A binder for this site has to cover greasy side chains on a set of strands while also satisfying the positive charges and exposed backbone of the loops around them. The target is the nickel-type superoxide dismutase maturation protease from a Candidatus Saccharibacteria bacterium, and the binder is a nanobody of 124 residues. Every structure and binding outcome described here is computed, and none is measured.

The target sequence: MKKMLYIRRVVGKSMWPILDPEQVVLVMRKRRYREEDVVVILHDGKEKIKRIREEHRGRFDMRGDNPARSTDSRHFGLIEKSDIIGKVIWPRV

The starting nanobody: QVQLQQSGGGLVQAGGSLRLSCAASGRTSGALLVGWFRQAPGKEREFVGGILLSGGVITYADSVRGRFTISRDDAKATVYLQMNSLKPEDTAVYYCATIVDIETDDGQETLEIWGQGTQVTVSS

Computed backbone of the complex, before any changes:
């Protein structure tokens, strides 16, 4: 059965100042993700944390809240839903 | 092994109040948080609010902020969800869950444990 809840520690500054490095977040797997959700994605074998800027036909444009420190869809394109691990539900973002 | 036993719930008129309980039994060392979740018919489970056990930090989903209150009684190993000003859209099965840090031969892992669920029905 698929795990629904995950605890993760933020690495790097791509979501600063909304999320600080080393901050602990609670992540929940969802069936649907919306614009402005902060999500954990799997990309290039690594977990990354980004905000959904918009959805294009079931694929998601990902952006870090700190553009200068974020490698995101500006660099690697859209993300499939199957590569989203879950939505950050705590803290509020 | 940790087990969560839920109590409370039931039928209440809009504007009313209910208190849900989530009592832990078994080995609770390593528990990191207790969260409350709910699932209405035809909808996916959503986060309601939670408490971090080491620091006591509490958070709520926007839909319940100001109406629901989380509290704890450490002597009873119990977390409560006080639900006030209830609305028909609060009708759902409510679940508590905890995440426990465990050590294995391969390192540290987390385990999620869910309560059995309790129905809350708010009539208009």
């Amino acid at each position: 059965m698929k795990k629904m809840l995950y605890i993760r520690r933020v690495v790097g500054k791509s979501m600063w100042p909304i999320l600080d490095p080393e901050q602990v977040v609670l992540v929940m797997r969802k069936r649907r993700y919306r614009e402005e959700d902060v999500v954990v994605i799997l990309h290039d074998g690594k977990e990354k944390i980004k905000r959904i800027r918009e959805e294009h036909r079931g694929r998601f444009d990902m952006r870090g809240d700190n553009p200068a420190r974020s490698t995101d869809s500006r660099h690697f394109g859209l993300i499939e839903k199957s590569d989203i691990i879950g939505k950050v539900i705590w803290p509020r973002v | 092994q940790v087990q969560l036993q839920q109590s409370g719930g039931g039928l209440v008129q809009a504007g009313g109040s209910l208190r849900l309980s989530c009592a832990a039994s078994g080995r609770t060392s390593g528990a990191l948080l207790v969260g409350w979740f709910r699932q209405a018919p035809g909808k996916e489970r959503e986060f309601v609010g939670g408490i971090l056990l080491s620091g006591g930090v509490i958070t709520y989903a926007d839909s319940v902020r100001g109406r629901f209150t989380i509290s704890r009684d450490d002597a009873k190993a119990t977390v409560y969800l006080q639900m006030n000003s209830l609305k028909p859209e609060d009708t759902a099965v409510y679940y508590c869950a905890t995440i426990v840090d465990i050590e294995t031969d391969d390192g540290q892992e987390t385990l999620e444990i869910w309560g059995q669920g309790t129905q809350v029905t708010v009539s208009s």

Numbering runs sequentially along each chain, without an antibody scheme. The target's strands present Leu5, Ile7, Leu26, Met28, Ile89 and Trp90, and its loops supply Lys3, Met4, Lys30, Arg31, Arg32 and Arg92. The nanobody meets them with its framework and all three binding loops, CDR1 to CDR3. Each trial makes one or more swaps in the reference, the best nanobody so far, and is judged against it.

The modeled complex suggests that tryptophan in place of Thr59, isoleucine in place of Leu33 and phenylalanine in place of Ala97 together loosen binding. Trp59, in CDR2, keeps the contact with the target's Trp90. Ile33, in CDR1, adds the target's Ile7 to its Leu26 contact, and Phe97, in CDR3, presses on the target's Leu5, which alanine only grazes. However, the binder's Arg45 loses the target's Met28 and a backbone hydrogen bond to Lys30. The added bulk may displace the framework, though no single swap can be blamed.

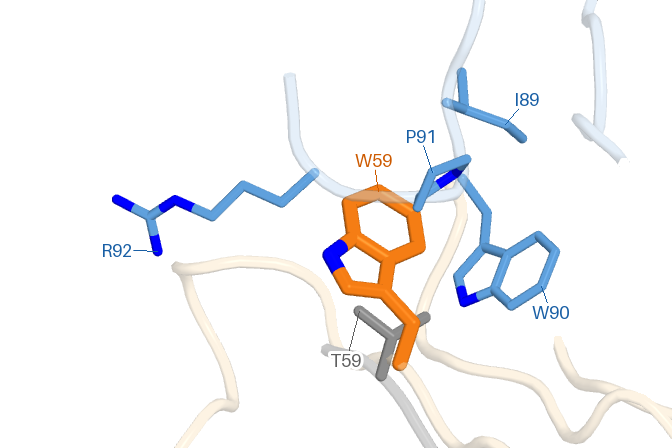
Tryptophan in place of Thr59 near the target's Ile89, Trp90, Pro91 and Arg92, with the old side chain gray, the new one orange and target residues blue. The close-ups each come from a single predicted structure, whose polar contacts are dashed; some don't hold up in repeat predictions, and the text doesn't count them.

With glutamate in place of Leu111, the nanobody is predicted to be a superior binder. Neither side chain at this CDR3 position holds a steady contact with the target, but the neighboring Glu112 now rests against the target's Leu5. The benefit may be indirect, through the loop's shape or an added negative charge near a basic site. Glu111 joins the reference.

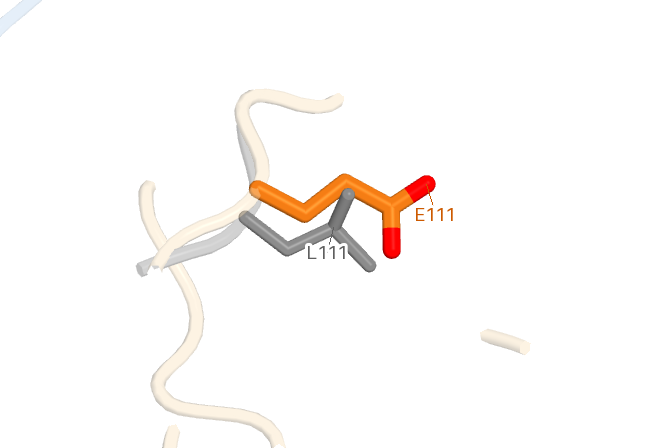
Glutamate in place of Leu111, with no target residue near enough to draw.

The variant with leucine in place of Ile99 roughly maintains its predicted affinity. Both isomers lie against the target's Leu5 and Ile7 from CDR3, although the binder's Glu112 gives up its packing with Leu5. This greasy patch seems to accept either shape, and the reference keeps isoleucine.

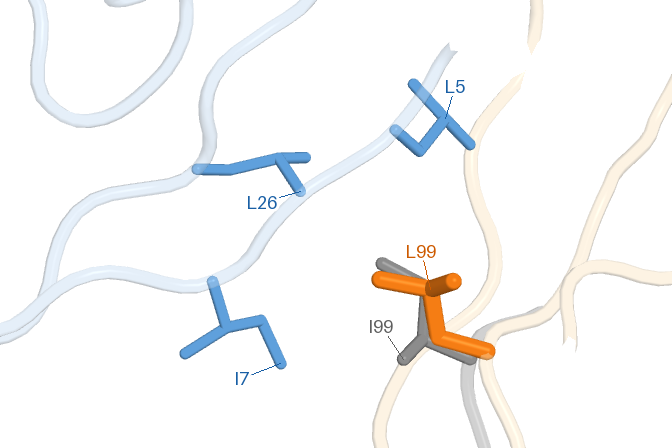
Leucine in place of Ile99, beside the target's Leu5, Ile7 and Leu26.

Leucine in place of Val57, proline in place of Ile99 and tryptophan in place of Glu111 likely make a far looser binder. The prediction cannot place this variant reliably on the target, so its contacts are unknown. Proline might distort CDR3 where isoleucine covers the target's Leu5 and Ile7, but the trial also undoes the helpful glutamate and alters a CDR2 residue at the edge of the target's Trp90.

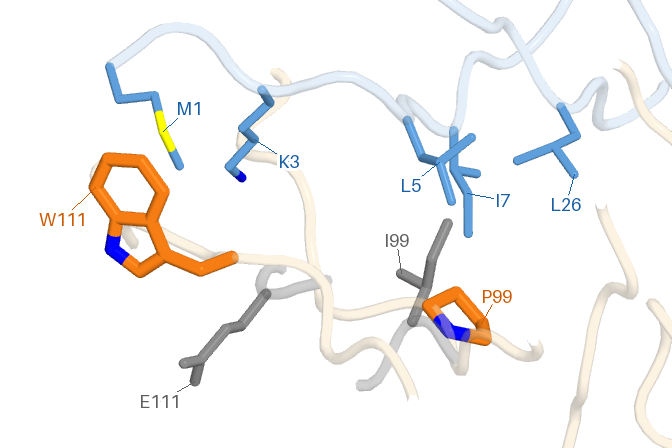
Proline in place of Ile99 and tryptophan in place of Glu111, laid onto the earlier design's pose near the target's Met1, Lys3, Leu5, Ile7 and Leu26.

Once lysine stands in place of Thr59, affinity is expected to be lower. Lysine still lies along the target's Trp90, but the binder's framework Phe37 loses the target's Ile89. A longer side chain may fit poorly here, and a positive charge near the target's Arg92 could add to the cost.

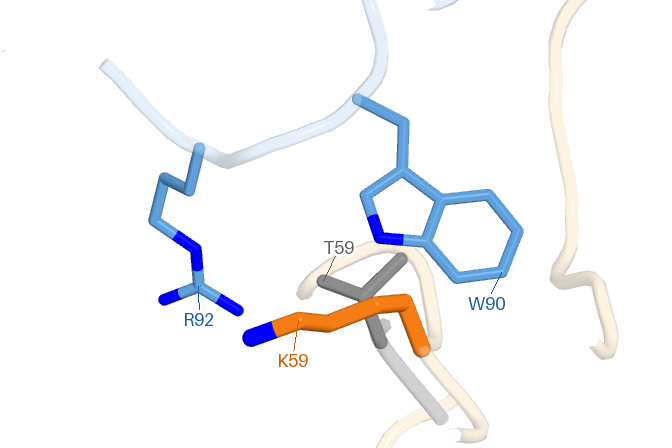
Lysine in place of Thr59, with the target's Trp90 and Arg92.

Threonine in place of Ile58, serine in place of Asp101 and threonine in place of Asp105 bring a computed gain in affinity. Thr58, in CDR2, just brushes the target's Trp90, while the two CDR3 positions make no steady contact before or after. So small a change in contacts does not explain the gain, and the credit cannot be divided. All three swaps enter the reference.

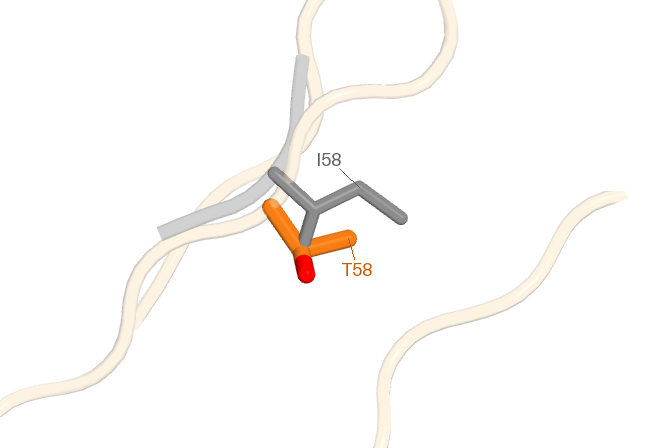
Threonine in place of Ile58, with no target residue within drawing range.

The model suggests that isoleucine in place of Thr59 loosens binding. The side chain stays against the target's Trp90, but the binder's Leu33 loses a contact it has with that ring in the reference. Isoleucine is branched like threonine and uncharged, so its extra size or missing hydroxyl is the likelier problem.

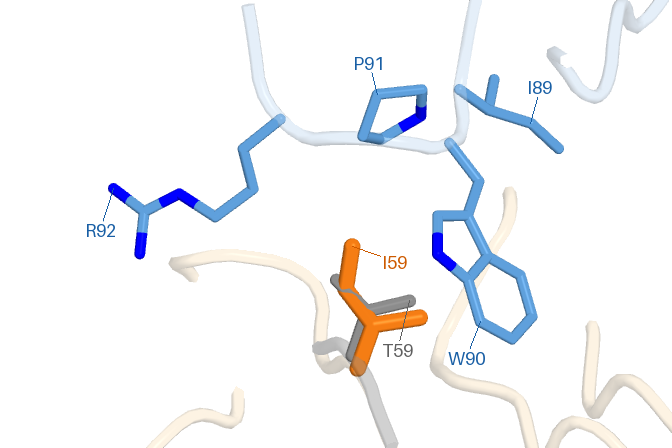
Isoleucine in place of Thr59, near the target's Ile89, Trp90, Pro91 and Arg92.

With leucine in place of Glu112, the nanobody is predicted to be a far inferior binder. This CDR3 glutamate lies against the target's Lys3, Met4 and Leu5 and hydrogen-bonds to the backbone of the latter two. Leucine, whose side chain cannot accept hydrogen bonds, keeps only the packing with Leu5. The binder's Thr110 and Glu44 also lose hydrogen bonds to the target's Lys3 and Arg32, respectively, and its Phe37 parts from Ile89. The carboxylate appears to anchor much of the interface.

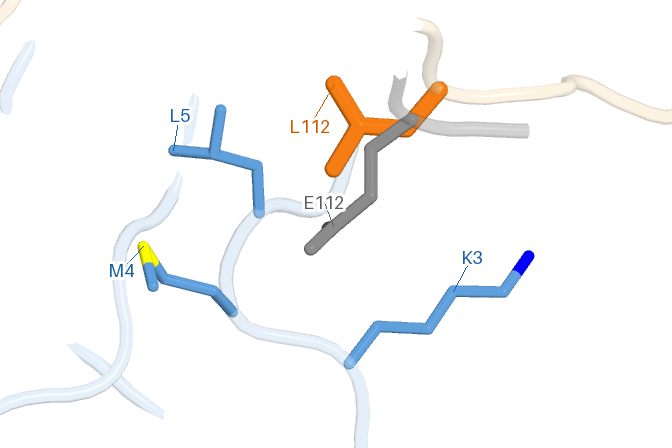
Leucine in place of Glu112, beside the target's Lys3, Met4 and Leu5.

For the variant with phenylalanine in place of Leu52, valine in place of Ile99 and leucine in place of Thr110, predicted affinity decreases. Phe52, in CDR2, still meets the target's Trp90, and Val99 still meets Leu5 and Ile7. Leu110, in CDR3, keeps a contact with the target's Ile7 but drops the hydrogen bond to Lys3. That loss is the visible change, yet altered fit at the other two positions could matter as much.

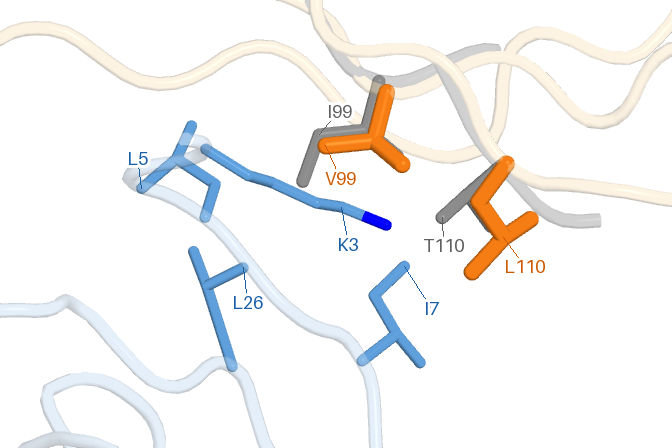
Valine in place of Ile99 and leucine in place of Thr110, with the target's Lys3, Leu5, Ile7 and Leu26.

Serine in place of Thr59 likely makes a tighter binder. Serine keeps the hydroxyl and the contact with the target's Trp90 while shedding a methyl group, which may ease crowding beside the ring. The binder's Leu33 loses Trp90 here too, so that loss alone cannot explain the result with isoleucine. Ser59 is carried forward.

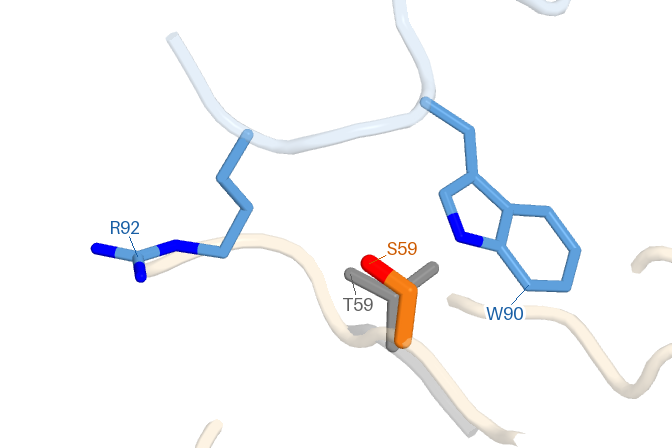
Serine in place of Thr59, with the target's Trp90 and Arg92.

Once methionine stands in place of Ser59, affinity is expected to be lower. Methionine still touches the target's Trp90, but the binder's framework Arg65 no longer lies against the target's Arg92. Even a flexible, uncharged chain does worse, which supports a preference for something small and polar here.

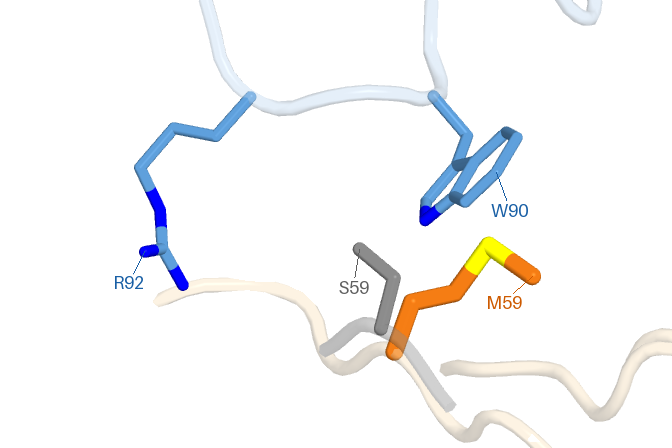
Methionine in place of Ser59, near the target's Trp90 and Arg92.

Glutamine in place of Ala31 brings essentially no change in computed affinity. Neither residue at this CDR1 position engages the target steadily, so the larger side chain presumably finds room away from it. The reference keeps alanine.

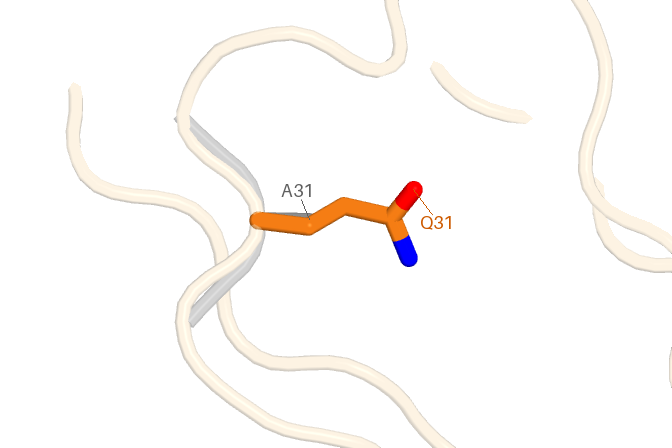
Glutamine in place of Ala31, with no target residue close enough to show.

The modeled complex suggests that tyrosine in place of Leu32, proline in place of Ile51 and asparagine in place of Thr58 greatly loosen binding. Light contacts vanish at all three positions, from 32 in CDR1 to the target's Ile7 and from 51 and 58 in CDR2 to its Trp90. The binder's Glu44 also loses its hydrogen bond to the target's Arg32 backbone, and its Arg65 leaves Arg92. Proline may disturb the base of CDR2, but this trial cannot isolate it.

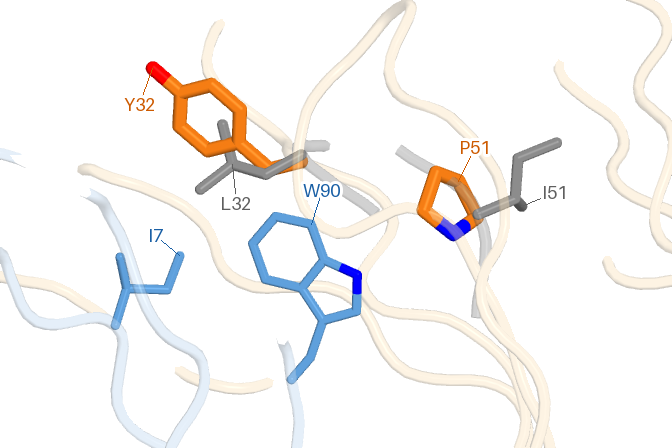
Proline in place of Ile51 and tyrosine in place of Leu32, with the target's Ile7 and Trp90.

With tyrosine in place of Ala97, the nanobody is predicted to be a far inferior binder. The ring makes fuller contact with the target's Leu5, but the binder's Glu112 loses its own packing there. The binder's Arg45 also leaves the target's Met28, and its Glu44 loses the bond to the Arg32 backbone. Arg45 likewise leaves Met28 in the variant containing Phe97, suggesting that a ring here wedges the partners apart.

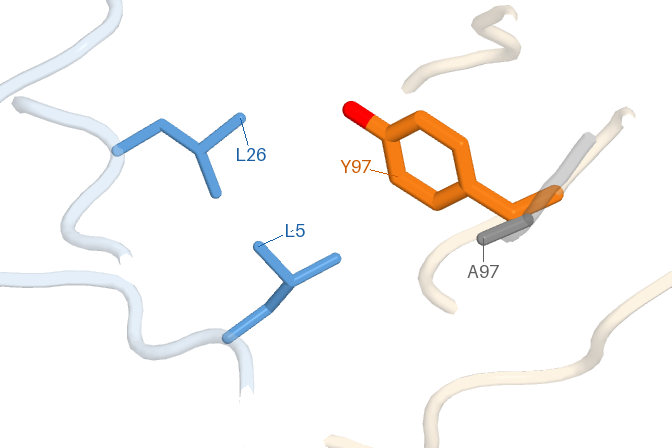
Tyrosine in place of Ala97, beside the target's Leu5 and Leu26.

The variant with phenylalanine in place of Thr110 roughly maintains its predicted affinity. The backbone hydrogen bond to the target's Lys3 survives, while the side chain trades its own bond to Lys3 for packing against Ile7. The exchange seems about even, so the hydroxyl looks dispensable. Threonine stays in the reference.

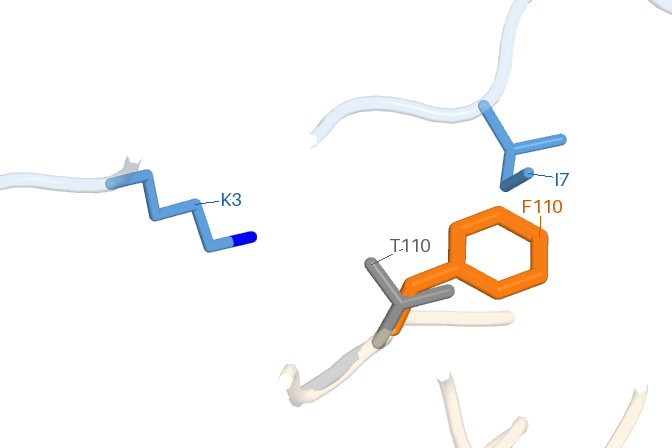
Phenylalanine in place of Thr110, with the target's Lys3 and Ile7.

Threonine in place of Ile51 likely makes a far looser binder. A faint contact with the target's Trp90 disappears, and the binder's Glu44 loses its salt bridge to the target's Lys30. The binder's Leu32 and Val57 settle against the target's Ile7 and Trp90, respectively, without making up the loss. Such scattered effects suggest that isoleucine supports the nanobody's own structure.

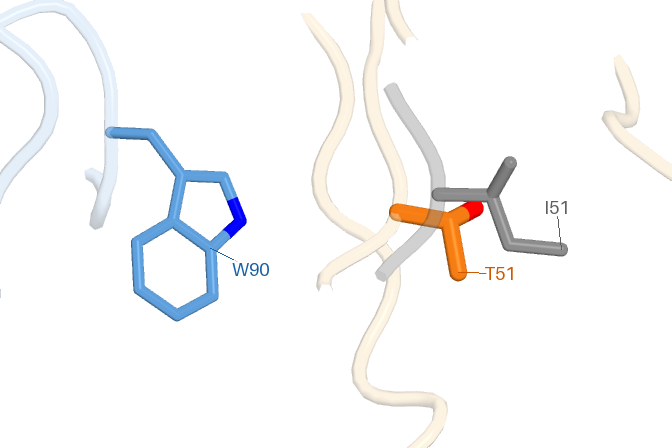
Threonine in place of Ile51, near the target's Trp90.

Once the sequence has tyrosine in place of Leu32, tryptophan in place of Leu33 and glycine in place of Thr110, affinity is expected to be lower. Tyr32 reaches the target's Val24 instead of Ile7, and Trp33 adds Trp90 to its Leu26 contact. Gly110 keeps only the backbone bond to the target's Lys3, and the binder's Glu44 loses its bond to Arg32. Either crowding in CDR1 or a floppier CDR3 could be responsible.

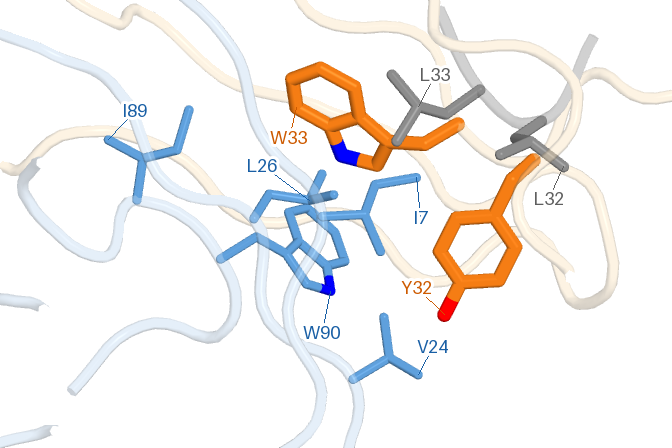
Tryptophan in place of Leu33 and tyrosine in place of Leu32, among the target's Ile7, Val24, Leu26, Ile89 and Trp90.

Phenylalanine in place of Leu32 brings a computed loss in affinity. The ring sits more firmly on the target's Ile7 than leucine does and no contact is lost, so the contacts do not explain the result. Both variants containing Tyr32 also fare poorly, hinting that a ring does not suit this part of CDR1.

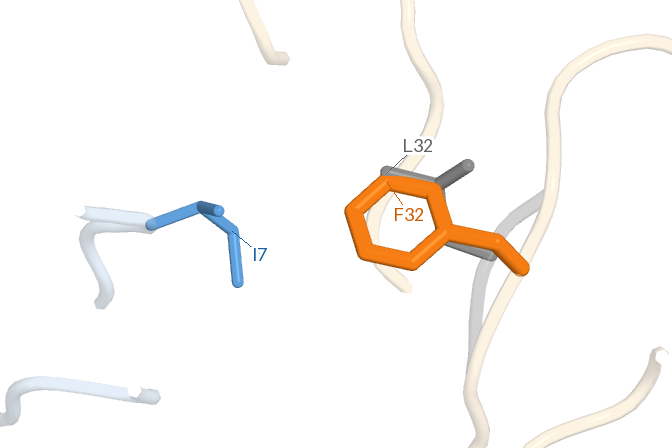
Phenylalanine in place of Leu32, beside the target's Ile7.

The model suggests that phenylalanine in place of Ile51 greatly loosens binding. It skims the target's Trp90 as isoleucine does, yet the other shifts match those with threonine: the binder's Leu32 and Val57 gain contacts while its Glu44 loses the salt bridge to the target's Lys30. Since a smaller polar residue and a larger greasy one both do badly, isoleucine's particular shape probably matters.

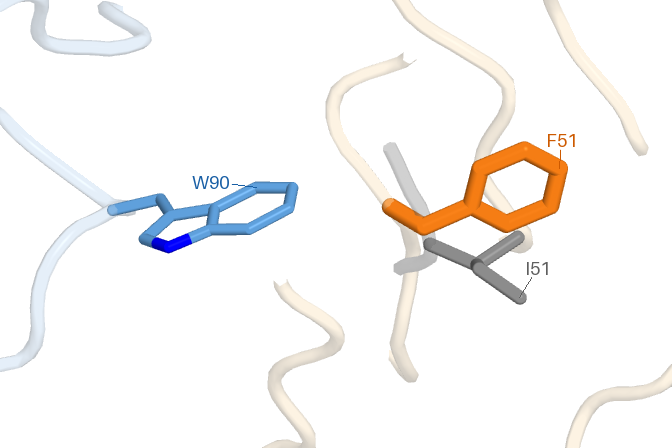
Phenylalanine in place of Ile51, near the target's Trp90.

The best design overall carries Thr58, Ser59, Ser101, Thr105 and Glu111. It is predicted to bind far better than the starting nanobody, with a confidently modeled interface.

Its sequence: QVQLQQSGGGLVQAGGSLRLSCAASGRTSGALLVGWFRQAPGKEREFVGGILLSGGVTSYADSVRGRFTISRDDAKATVYLQMNSLKPEDTAVYYCATIVSIETTDGQETEEIWGQGTQVTVSS

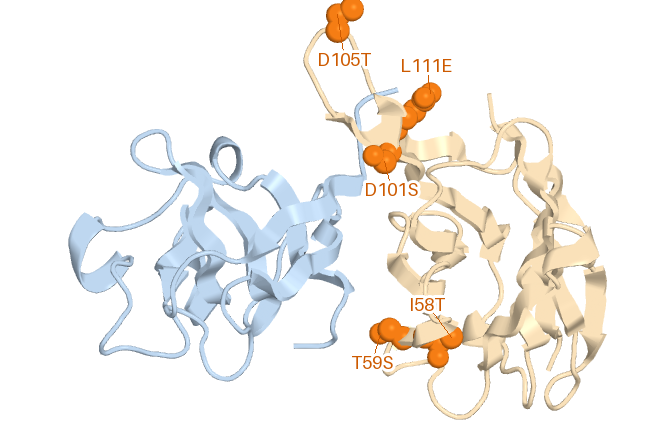
The whole final complex, with the target pale blue, the binder pale orange and the side chains that differ from the start as orange spheres.

The predictions favor a binder that covers the target's strands with hydrophobic side chains of the right size. The binder's Phe37 spans the target's Leu5, Met28 and Ile89, helped by Phe47 on Ile89 and Trp114 on Met4 and Leu5. Its Leu33 covers the target's Leu26, its Leu52 meets Trp90, and isoleucine or leucine at 99 covers Leu5 and Ile7.

Around this patch, the modeled interface relies on polar anchors. The binder's Glu112 grips the backbone of the target's Met4 and Leu5, and position 110 bonds to Lys3 through its backbone, with either threonine or phenylalanine. The binder's Glu44 and Arg45 hold the target's loop from Lys30 to Arg32, and its Asp62 pairs with Arg92, though these three, like the framework aromatics, are never varied.

The predictions also favor a small serine at binder position 59, isoleucine at 51, alanine at 97 and glutamate at 111. They argue against long or bulky side chains at 59, aromatic rings at 32, 51 and 97, and giving up the carboxylate at 112. At this site, extra hydrophobic contact is not expected to help when it unseats the anchors.